# Substitutions in a minibinder against xanthine phosphoribosyltransferase

The starting design is a 72-residue minibinder that lays its first and third helices against xanthine phosphoribosyltransferase from Campylobacterota.

Target sequence: MVYYGYEQFVEDVKKLVRLTAEYNPDTIIAIARGGWTLGHAYASATDNRQLMSINSILYEGDQKGKQCKVFNIPELDKAKKVLLMDDIVDSGETMKEVLNHLKNKFPHIEFRIASIYYKKTAVIQPDYVLYKTDEWIEFFWEKDYLSD

Starting design: NARLRDDFELIRHQAELLIERYEDRGGEDPANRRRIEALERVRRGAEEQLAGEPDEEAFNRLFEIYANIQRQ

Predicted structure:
Amino acid sequence: MVYYGYEQFVEDVKKLVRLTAEYNPDTIIAIARGGWTLGHAYASATDNRQLMSINSILYEGDQKGKQCKVFNIPELDKAKKVLLMDDIVDSGETMKEVLNHLKNKFPHIEFRIASIYYKKTAVIQPDYVLYKTDEWIEFFWEKDYLSD
Amino acid sequence: NARLRDDFELIRHQAELLIERYEDRGGEDPANRRRIEALERVRRGAEEQLAGEPDEEAFNRLFEIYANIQRQ
Repeated sequence: MVYYGYEQFVEDVKKLVRLTAEYNPDTIIAIARGGWTLGHAYASATDNRQLMSINSILYEGDQKGKQCKVFNIPELDKAKKVLLMDDIVDSGETMKEVLNHLKNKFPHIEFRIASIYYKKTAVIQPDYVLYKTDEWIEFFWEKDYLSD
Repeated sequence: NARLRDDFELIRHQAELLIERYEDRGGEDPANRRRIEALERVRRGAEEQLAGEPDEEAFNRLFEIYANIQRQ
């Protein structure tokens, strides 16, 4: 287990802003919940008020194993270049489903993916990412607020 | 300056990540070999700058190579 702290996060947001500058997204979609802290910080750092979110839930399916439900898909009437943000792309299944839904609904919008971490084995790779990991990451914002 | 050195470290690290990614996903494919070669230029160029006096124009040239690969 690796702890990911606030000071590292501050520097990492700067790095992601630098890497994505040429793409220059007009809209940020944070994947709830893991992507909310990063999406907020990125939007704040770039002075971008077009911050939205999408929910996804991975659950046990019947005969097919795990399934992914995507909901709360926002209206993107004026978006042209969207950055999807999550803390980590682990299996990549949730991000792949989110991306498929968005491309089907908004075929004229460009979508790219940014995260702090990814696993090499993810079925979809982020376009912008800082670190590869094989370990569980405990992000500072995912504290168990109800324990001591 | 300190920020420019951080920028060169960032693109060096990005180049290393992408080289590994292309090697793992089809390193024998000619298009991927071209991408790896371009990323090797970015990595080596960044290392040379970090070893000496970093230059912002050199960073812009290396970053454009990286950015072109990302647009593919």

On binder helix 1, Leu10 and Gln14 rest against target Leu19, Glu20 and Asp24 form salt bridges to target lysines, and Arg21 and Arg25 meet the target loop around Gln125. On helix 3, Tyr66 also covers target Leu19, Gln70 reaches the backbone of target Asp127, and Arg71 pairs with target Glu22.

All structures are predicted, and every effect comes from comparing computed interfaces rather than from measurement. Each design is made from and compared with the parent sequence, meaning the best one up to that point.

## 1. D7E and A67R

Binder Asp7 only grazes target Arg18, as binder Ala67 does target Glu22. With D7E and A67R introduced, predicted affinity holds roughly steady, and the starting design remains the parent sequence.

The longer Glu7 forms a salt bridge with Arg18, and Arg67 lies against Glu22. Losses elsewhere, including the bridge from binder Glu20 to target Lys120, may offset these gains.

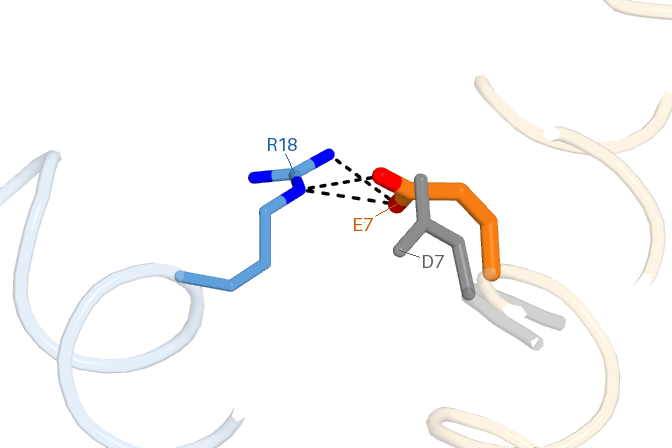
D7E beside target Arg18, with the old side chain gray, the new one orange and the target blue. The close-ups each come from a single predicted structure, whose polar contacts are dashed; the discussion ignores those that don't recur across predictions.

## 2. D6E and L10F

Binder Asp6 has no consistent partner, while Leu10 nestles among target Lys15, Arg18 and Leu19. Against the parent sequence, this pair likely loses heavily on predicted binding and is dropped.

The binder cannot be placed reliably, so its new contacts are unknown. Phenylalanine may be too bulky for this spot on the target helix, though D6E could contribute.

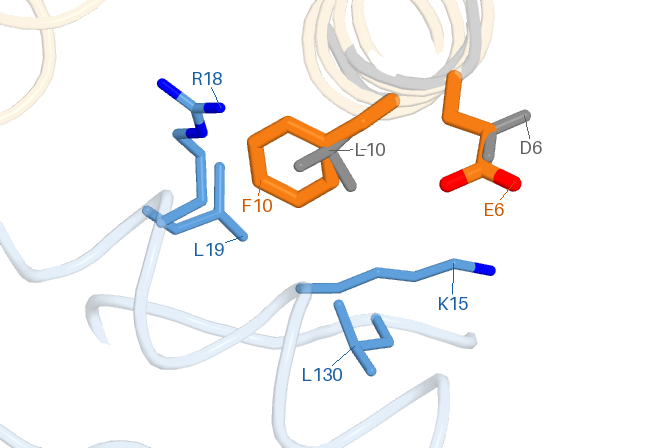
L10F and D6E overlaid on the parent pose, with target Lys15, Arg18, Leu19 and Leu130.

## 3. L10F and A67R

Binder Leu10 sits against target Lys15, Arg18 and Leu19, and Ala67 just reaches target Glu22. All told, the variant is predicted to bind more weakly and is not kept.

Arg67 gains a salt bridge to Glu22, but Phe10 loses touch with Arg18. Since A67R was part of a tie in design 1, suspicion falls on the rigid ring, which may fit less well than leucine.

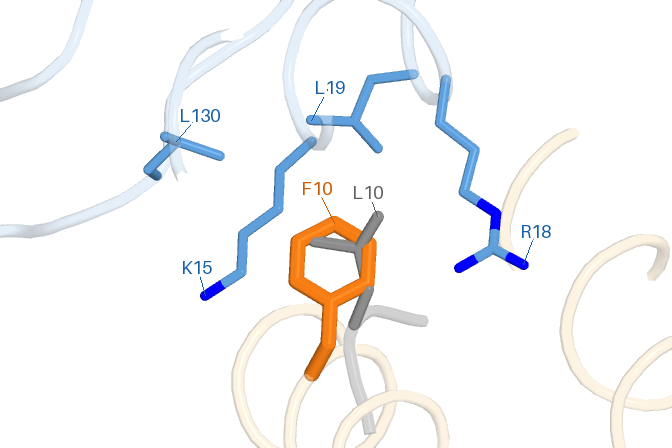
L10F with target Lys15, Arg18, Leu19 and Leu130.

## 4. D7E and L17E

Binder Asp7 brushes target Arg18, and Leu17 lies loosely over target Tyr118, Val129, Leu130 and Lys132. As far as predicted binding goes, the pair is strongly detrimental, and the parent sequence stands.

No dependable arrangement emerges. D7E was tolerated in design 1, so a plausible cause is the cost of stripping water from a carboxylate over a largely nonpolar patch.

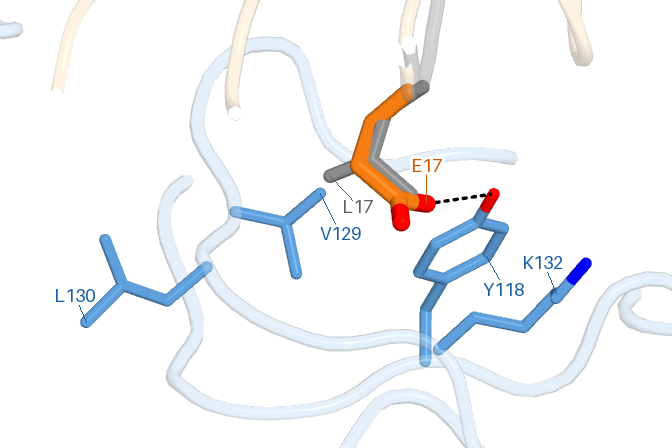
L17E with target Tyr118, Val129, Leu130 and Lys132.

## 5. L17E and E64D

Binder Leu17 skims that same patch, while Glu64 sits near the like charge of target Glu22. The modeling suggests that these substitutions greatly loosen binding, and neither is retained.

The binder's position is again uncertain. E64D preserves the charge, and the repeated result adds to the case against glutamate at position 17.

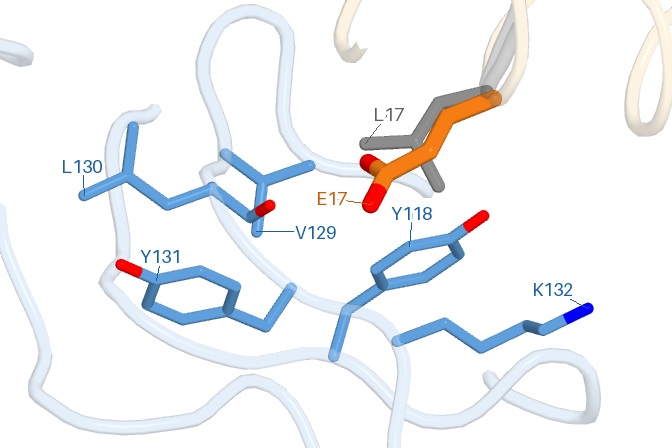
L17E overlaid on the parent pose, with target Tyr118 and Val129 through Lys132.

## 6. L17F and Q70S

Binder Leu17 makes light contact around target Val129, and Gln70 hydrogen-bonds to the backbone of target Asp127. With L17F and Q70S introduced, computed affinity stays about level, so the parent sequence is unchanged.

Phe17 settles against target Tyr118, Pro126 and Val129, and Ser70 hydrogen-bonds to target Glu22 and Arg112. Binder Gln14 shifts its backbone partner from target Val129 to Asp127. The contacts do not explain why these additions bring no gain.

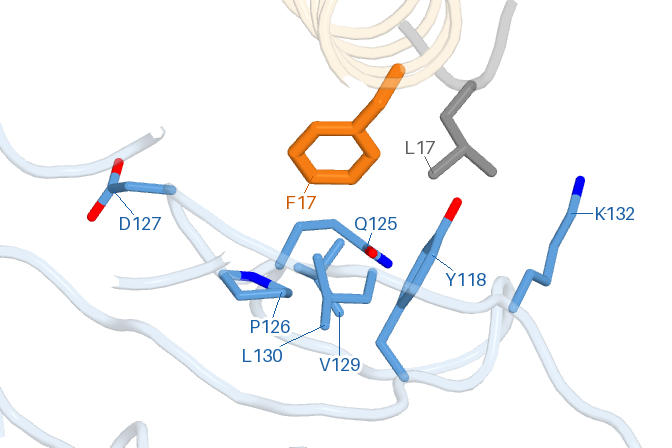
L17F with target residues including Tyr118, Pro126 and Val129.

## 7. D7E and Y66L

Binder Asp7 is at the edge of target Arg18, and Tyr66 leans on target Leu19. Against the parent sequence, the pair likely loses on modeled binding and is set aside.

Glu7 bridges to Arg18, but Leu66 finds no lasting contact, and binder Gln14 and Glu20 lose bonds to target Val129 and Lys120, respectively. Leucine's shorter reach may matter, although design 1 lost the same Leu19 contact without a net penalty.

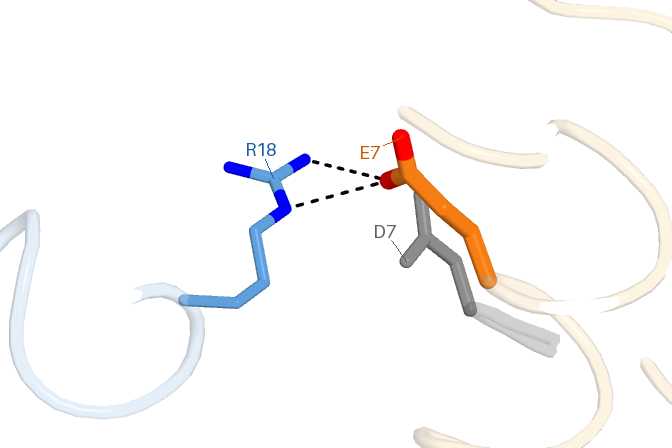
D7E with target Arg18.

## 8. Q14I and L17E

Binder Gln14 touches target Leu19 and hydrogen-bonds to the backbone of target Val129, which binder Leu17 also grazes. All told, this variant is expected to bind far more weakly and is discarded.

The complex is too uncertain to read. Isoleucine cannot make a side-chain hydrogen bond, but L17E has now accompanied a large loss with every partner, so the effect of Q14I is unknown.

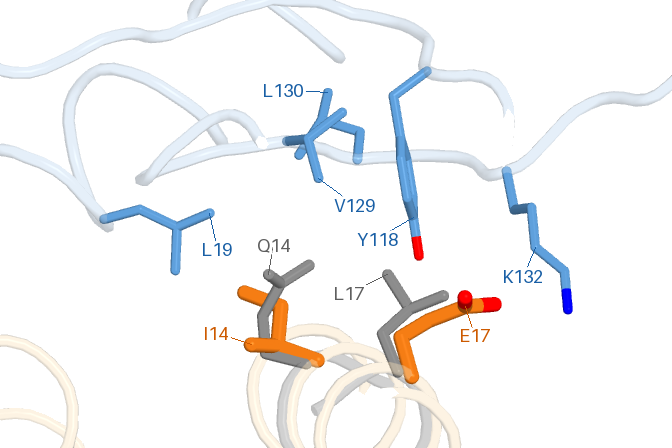
Q14I and L17E overlaid on the parent pose, with target Leu19, Tyr118, Val129, Leu130 and Lys132.

## 9. D7E and Q14D

Binder Asp7 lightly meets target Arg18, while Gln14 spans target Leu19 and the Val129 backbone. For predicted binding, the pair is highly detrimental and goes no further.

The prediction settles on no clear placement. Aspartate is shorter than glutamine and has no side-chain hydrogen to donate, so it may leave an unpaired charge beside a leucine and backbone carbonyls.

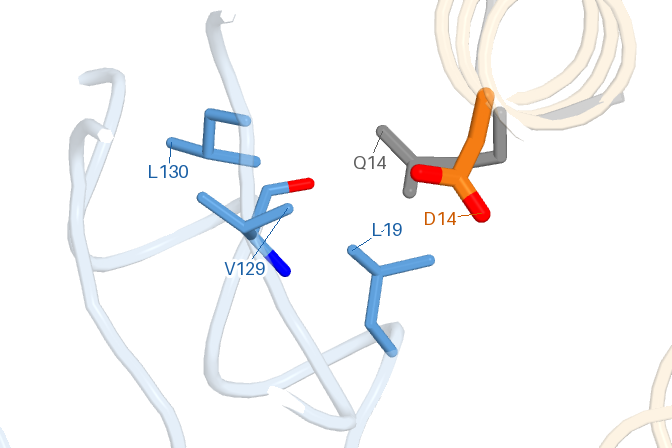
Q14D overlaid on the parent pose, with target Leu19, Val129 and Leu130.

## 10. L17V and Y66S

Binder Leu17 hovers by target Tyr118 and Val129, and Tyr66 covers target Leu19. The modeling suggests that the pair sharply loosens binding, so the parent sequence stays.

No trustworthy contacts are available. Both side chains shrink, possibly removing too much nonpolar surface at once. A role for Tyr66 would agree with design 7, but neither design isolates it.

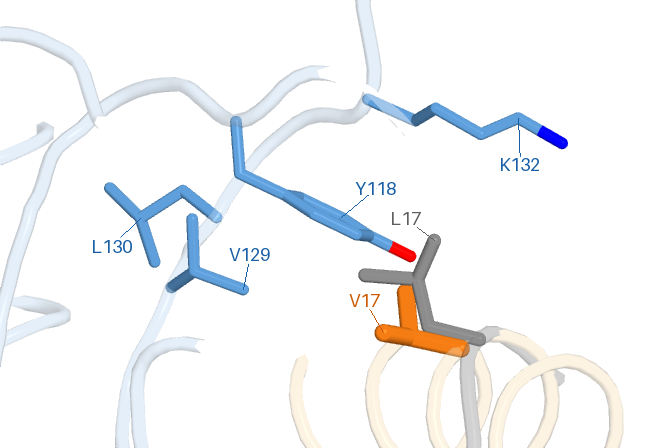
L17V overlaid on the parent pose, with target Tyr118, Val129, Leu130 and Lys132.

## 11. D24I and E64K

Binder Asp24 forms a salt bridge with target Lys120, and Glu64 lies near target Glu22. With D24I and E64K introduced, predicted affinity falls steeply, and both are dropped.

The binding geometry is unresolved. Lys64 should relieve a repulsion, which makes removal of the acid facing Lys120 the more natural explanation, though an unproven one.

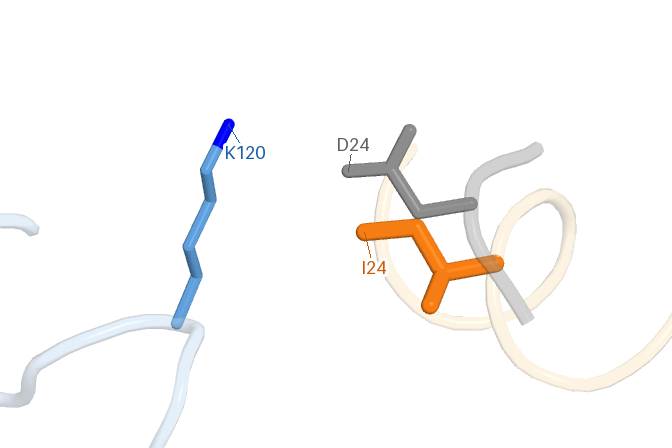
D24I with target Lys120.

## 12. L17F and D24P

Binder Leu17 sits lightly by target Val129, and Asp24 pairs with target Lys120. Against the parent sequence, this design likely loses on computed binding and is not adopted.

Phe17 contacts target Tyr118 and Val129, but Pro24 has no stable partner, and binder Glu20 also lets go of Lys120. Because L17F featured in a tie, the lost salt bridges or proline's distortion of the helix are likelier causes.

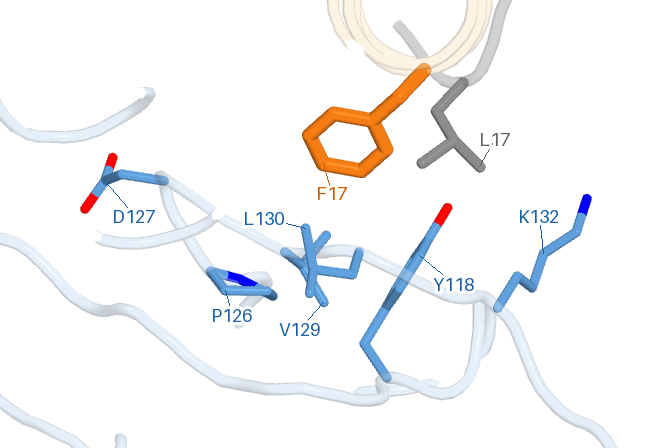
L17F with target residues including Tyr118 and Val129.

## 13. H13E and Q70M

Binder His13 and Gln70 hydrogen-bond to the target backbone at Leu130 and Asp127, respectively. All told, the variant is predicted to bind more strongly, and it becomes the parent sequence.

Glu13 only brushes target Lys15. Met70 lies against target Tyr128 while its backbone hydrogen-bonds to target Arg112, and binder Leu17 closes onto target Val129. Methionine's flexible, sulfur-containing chain suits aromatic neighbors and may explain the gain, but H13E could share the credit.

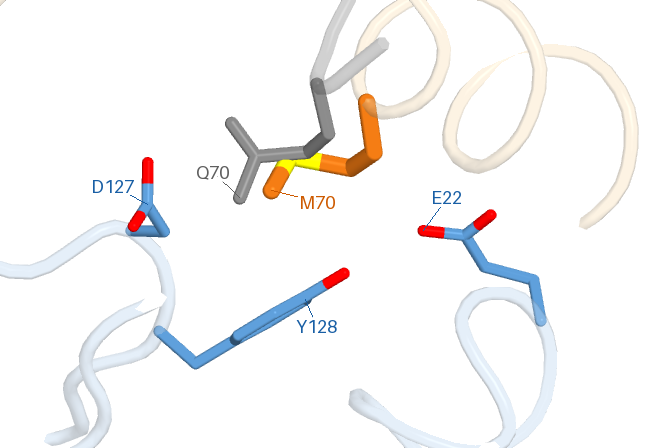
Q70M with target Glu22, Asp127 and Tyr128.

## 14. L17S and F63Y

Binder Leu17 now rests on target Val129, and Phe63 scarcely reaches target Arg18. As far as predicted binding goes, the pair is strongly beneficial, and both substitutions join the parent sequence.

Ser17 makes no persistent contact. Tyr63 hydrogen-bonds to the target backbone at Arg18, Leu19 and Glu22, and lies against Glu22. Binder Tyr66 adds a bond to the Leu19 backbone, and binder Arg21 meets target Tyr118. The new hydroxyl at position 63 plausibly anchors helix 3 to the target helix, though its effect is not separated from that of L17S.

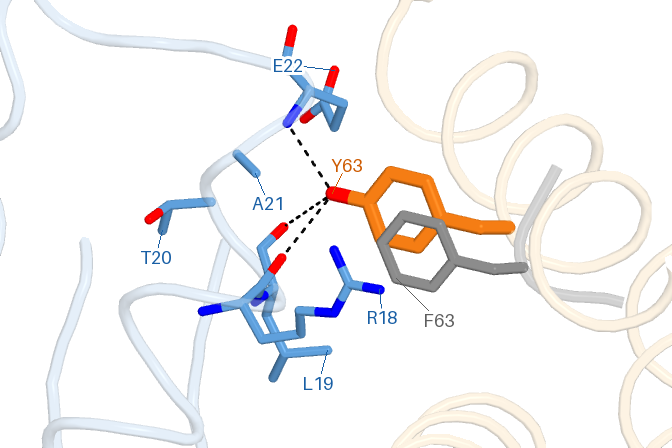
F63Y with target Arg18 through Glu22.

## 15. R21Y and R25Y

Binder Arg21 lies along target Tyr118 and Gln125, hydrogen-bonding to Gln125 and the Pro126 backbone; binder Arg25 also touches Gln125. The modeled complex suggests that the pair greatly loosens binding, and it is rejected.

Tyr21 keeps only the packing against Gln125, and Tyr25 merely grazes target Lys120. Stiff rings apparently cannot reproduce arginine's reach and hydrogen bonding here, and new salt bridges elsewhere do not seem to compensate.

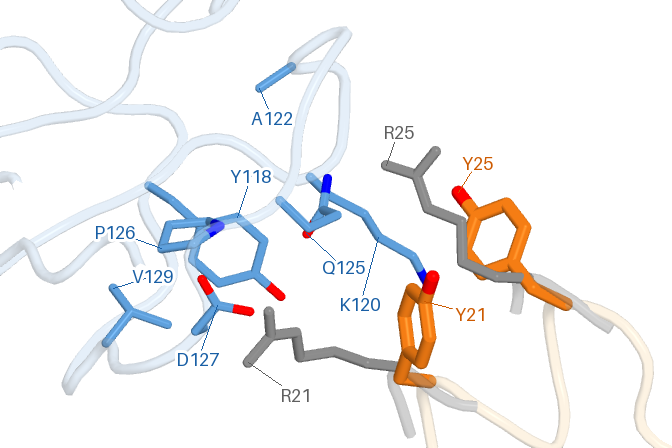
R21Y and R25Y with target residues including Tyr118, Lys120, Gln125 and Pro126.

## 16. R21L and F59Q

Binder Arg21 engages target Tyr118, Gln125 and Pro126, while Phe59 lies against target Arg18. With R21L and F59Q introduced, expected affinity drops sharply, and the parent sequence is retained.

The binder has no well-defined position. Leucine lacks arginine's hydrogen-bond donors and glutamine lacks phenylalanine's aromatic face, so either loss could be responsible.

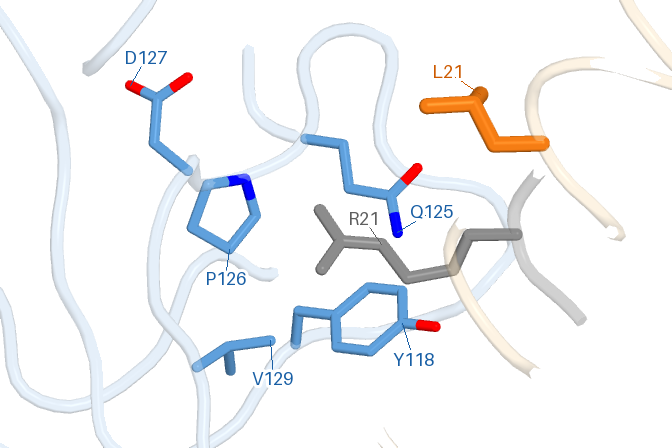
R21L with target Tyr118, Gln125, Pro126, Asp127 and Val129.

## 17. R25Y and M70N

Binder Arg25 touches target Gln125, and Met70 sits among target Glu22, Asp127 and Tyr128, its backbone bonded to target Arg112. Against the parent sequence, the pair likely loses by a wide margin on predicted binding and is not kept.

Tyr25 has no regular partner, Asn70 only skims Arg112, and binder Tyr66 loses its hydrogen bond to target Leu19. Asparagine may be too short and polar to fill methionine's place, but R25Y also appeared in the large loss of design 15.

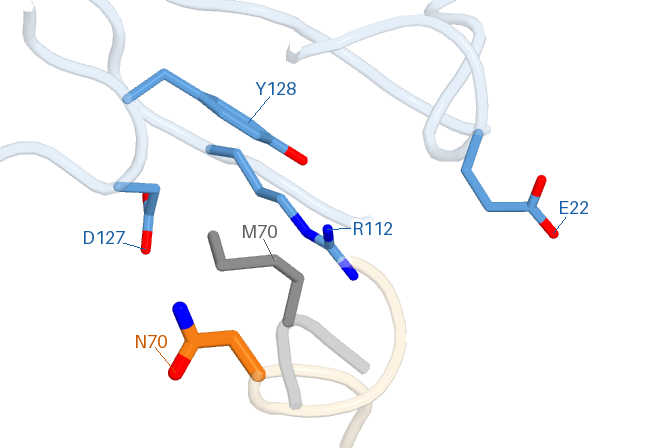
M70N with target Glu22, Arg112, Asp127 and Tyr128.

## What this target wants from a binder

The best sequence is design 14, which carries H13E, L17S, F63Y and Q70M. It has a confidently modeled interface and is predicted to bind far better than the starting design.

Final design: NARLRDDFELIREQAESLIERYEDRGGEDPANRRRIEALERVRRGAEEQLAGEPDEEAFNRLYEIYANIMRQ

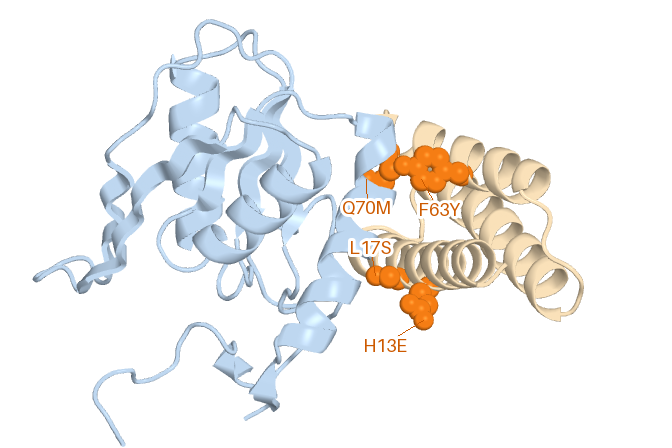
The final complex, with the target pale blue, the binder pale orange and side chains that differ from the start as orange spheres.

On binder helix 1, the predictions favor leucine at 10 and glutamine at 14 against target Leu19, acids at 20 and 24 facing target Lys132 and Lys120, and arginines at 21 and 25 along the target's Gln125 loop. Either acid at binder position 7 can pair with target Arg18. Position 17 need not be hydrophobic, since the best design has serine there, but every design with glutamate there fares far worse.

On binder helix 3, they favor tyrosines at 63 and 66 that hydrogen-bond to the backbone of the target helix, methionine at 70 against target Tyr128, and possibly phenylalanine at 59 beside target Arg18.

The predictions argue against a bulky ring at 10, an acid at 14 or 17, removing the acid at 24, replacing the arginines at 21 and 25, and shrinking Tyr66 or Met70. Because the substitutions all come in pairs, these preferences for individual positions remain inferences.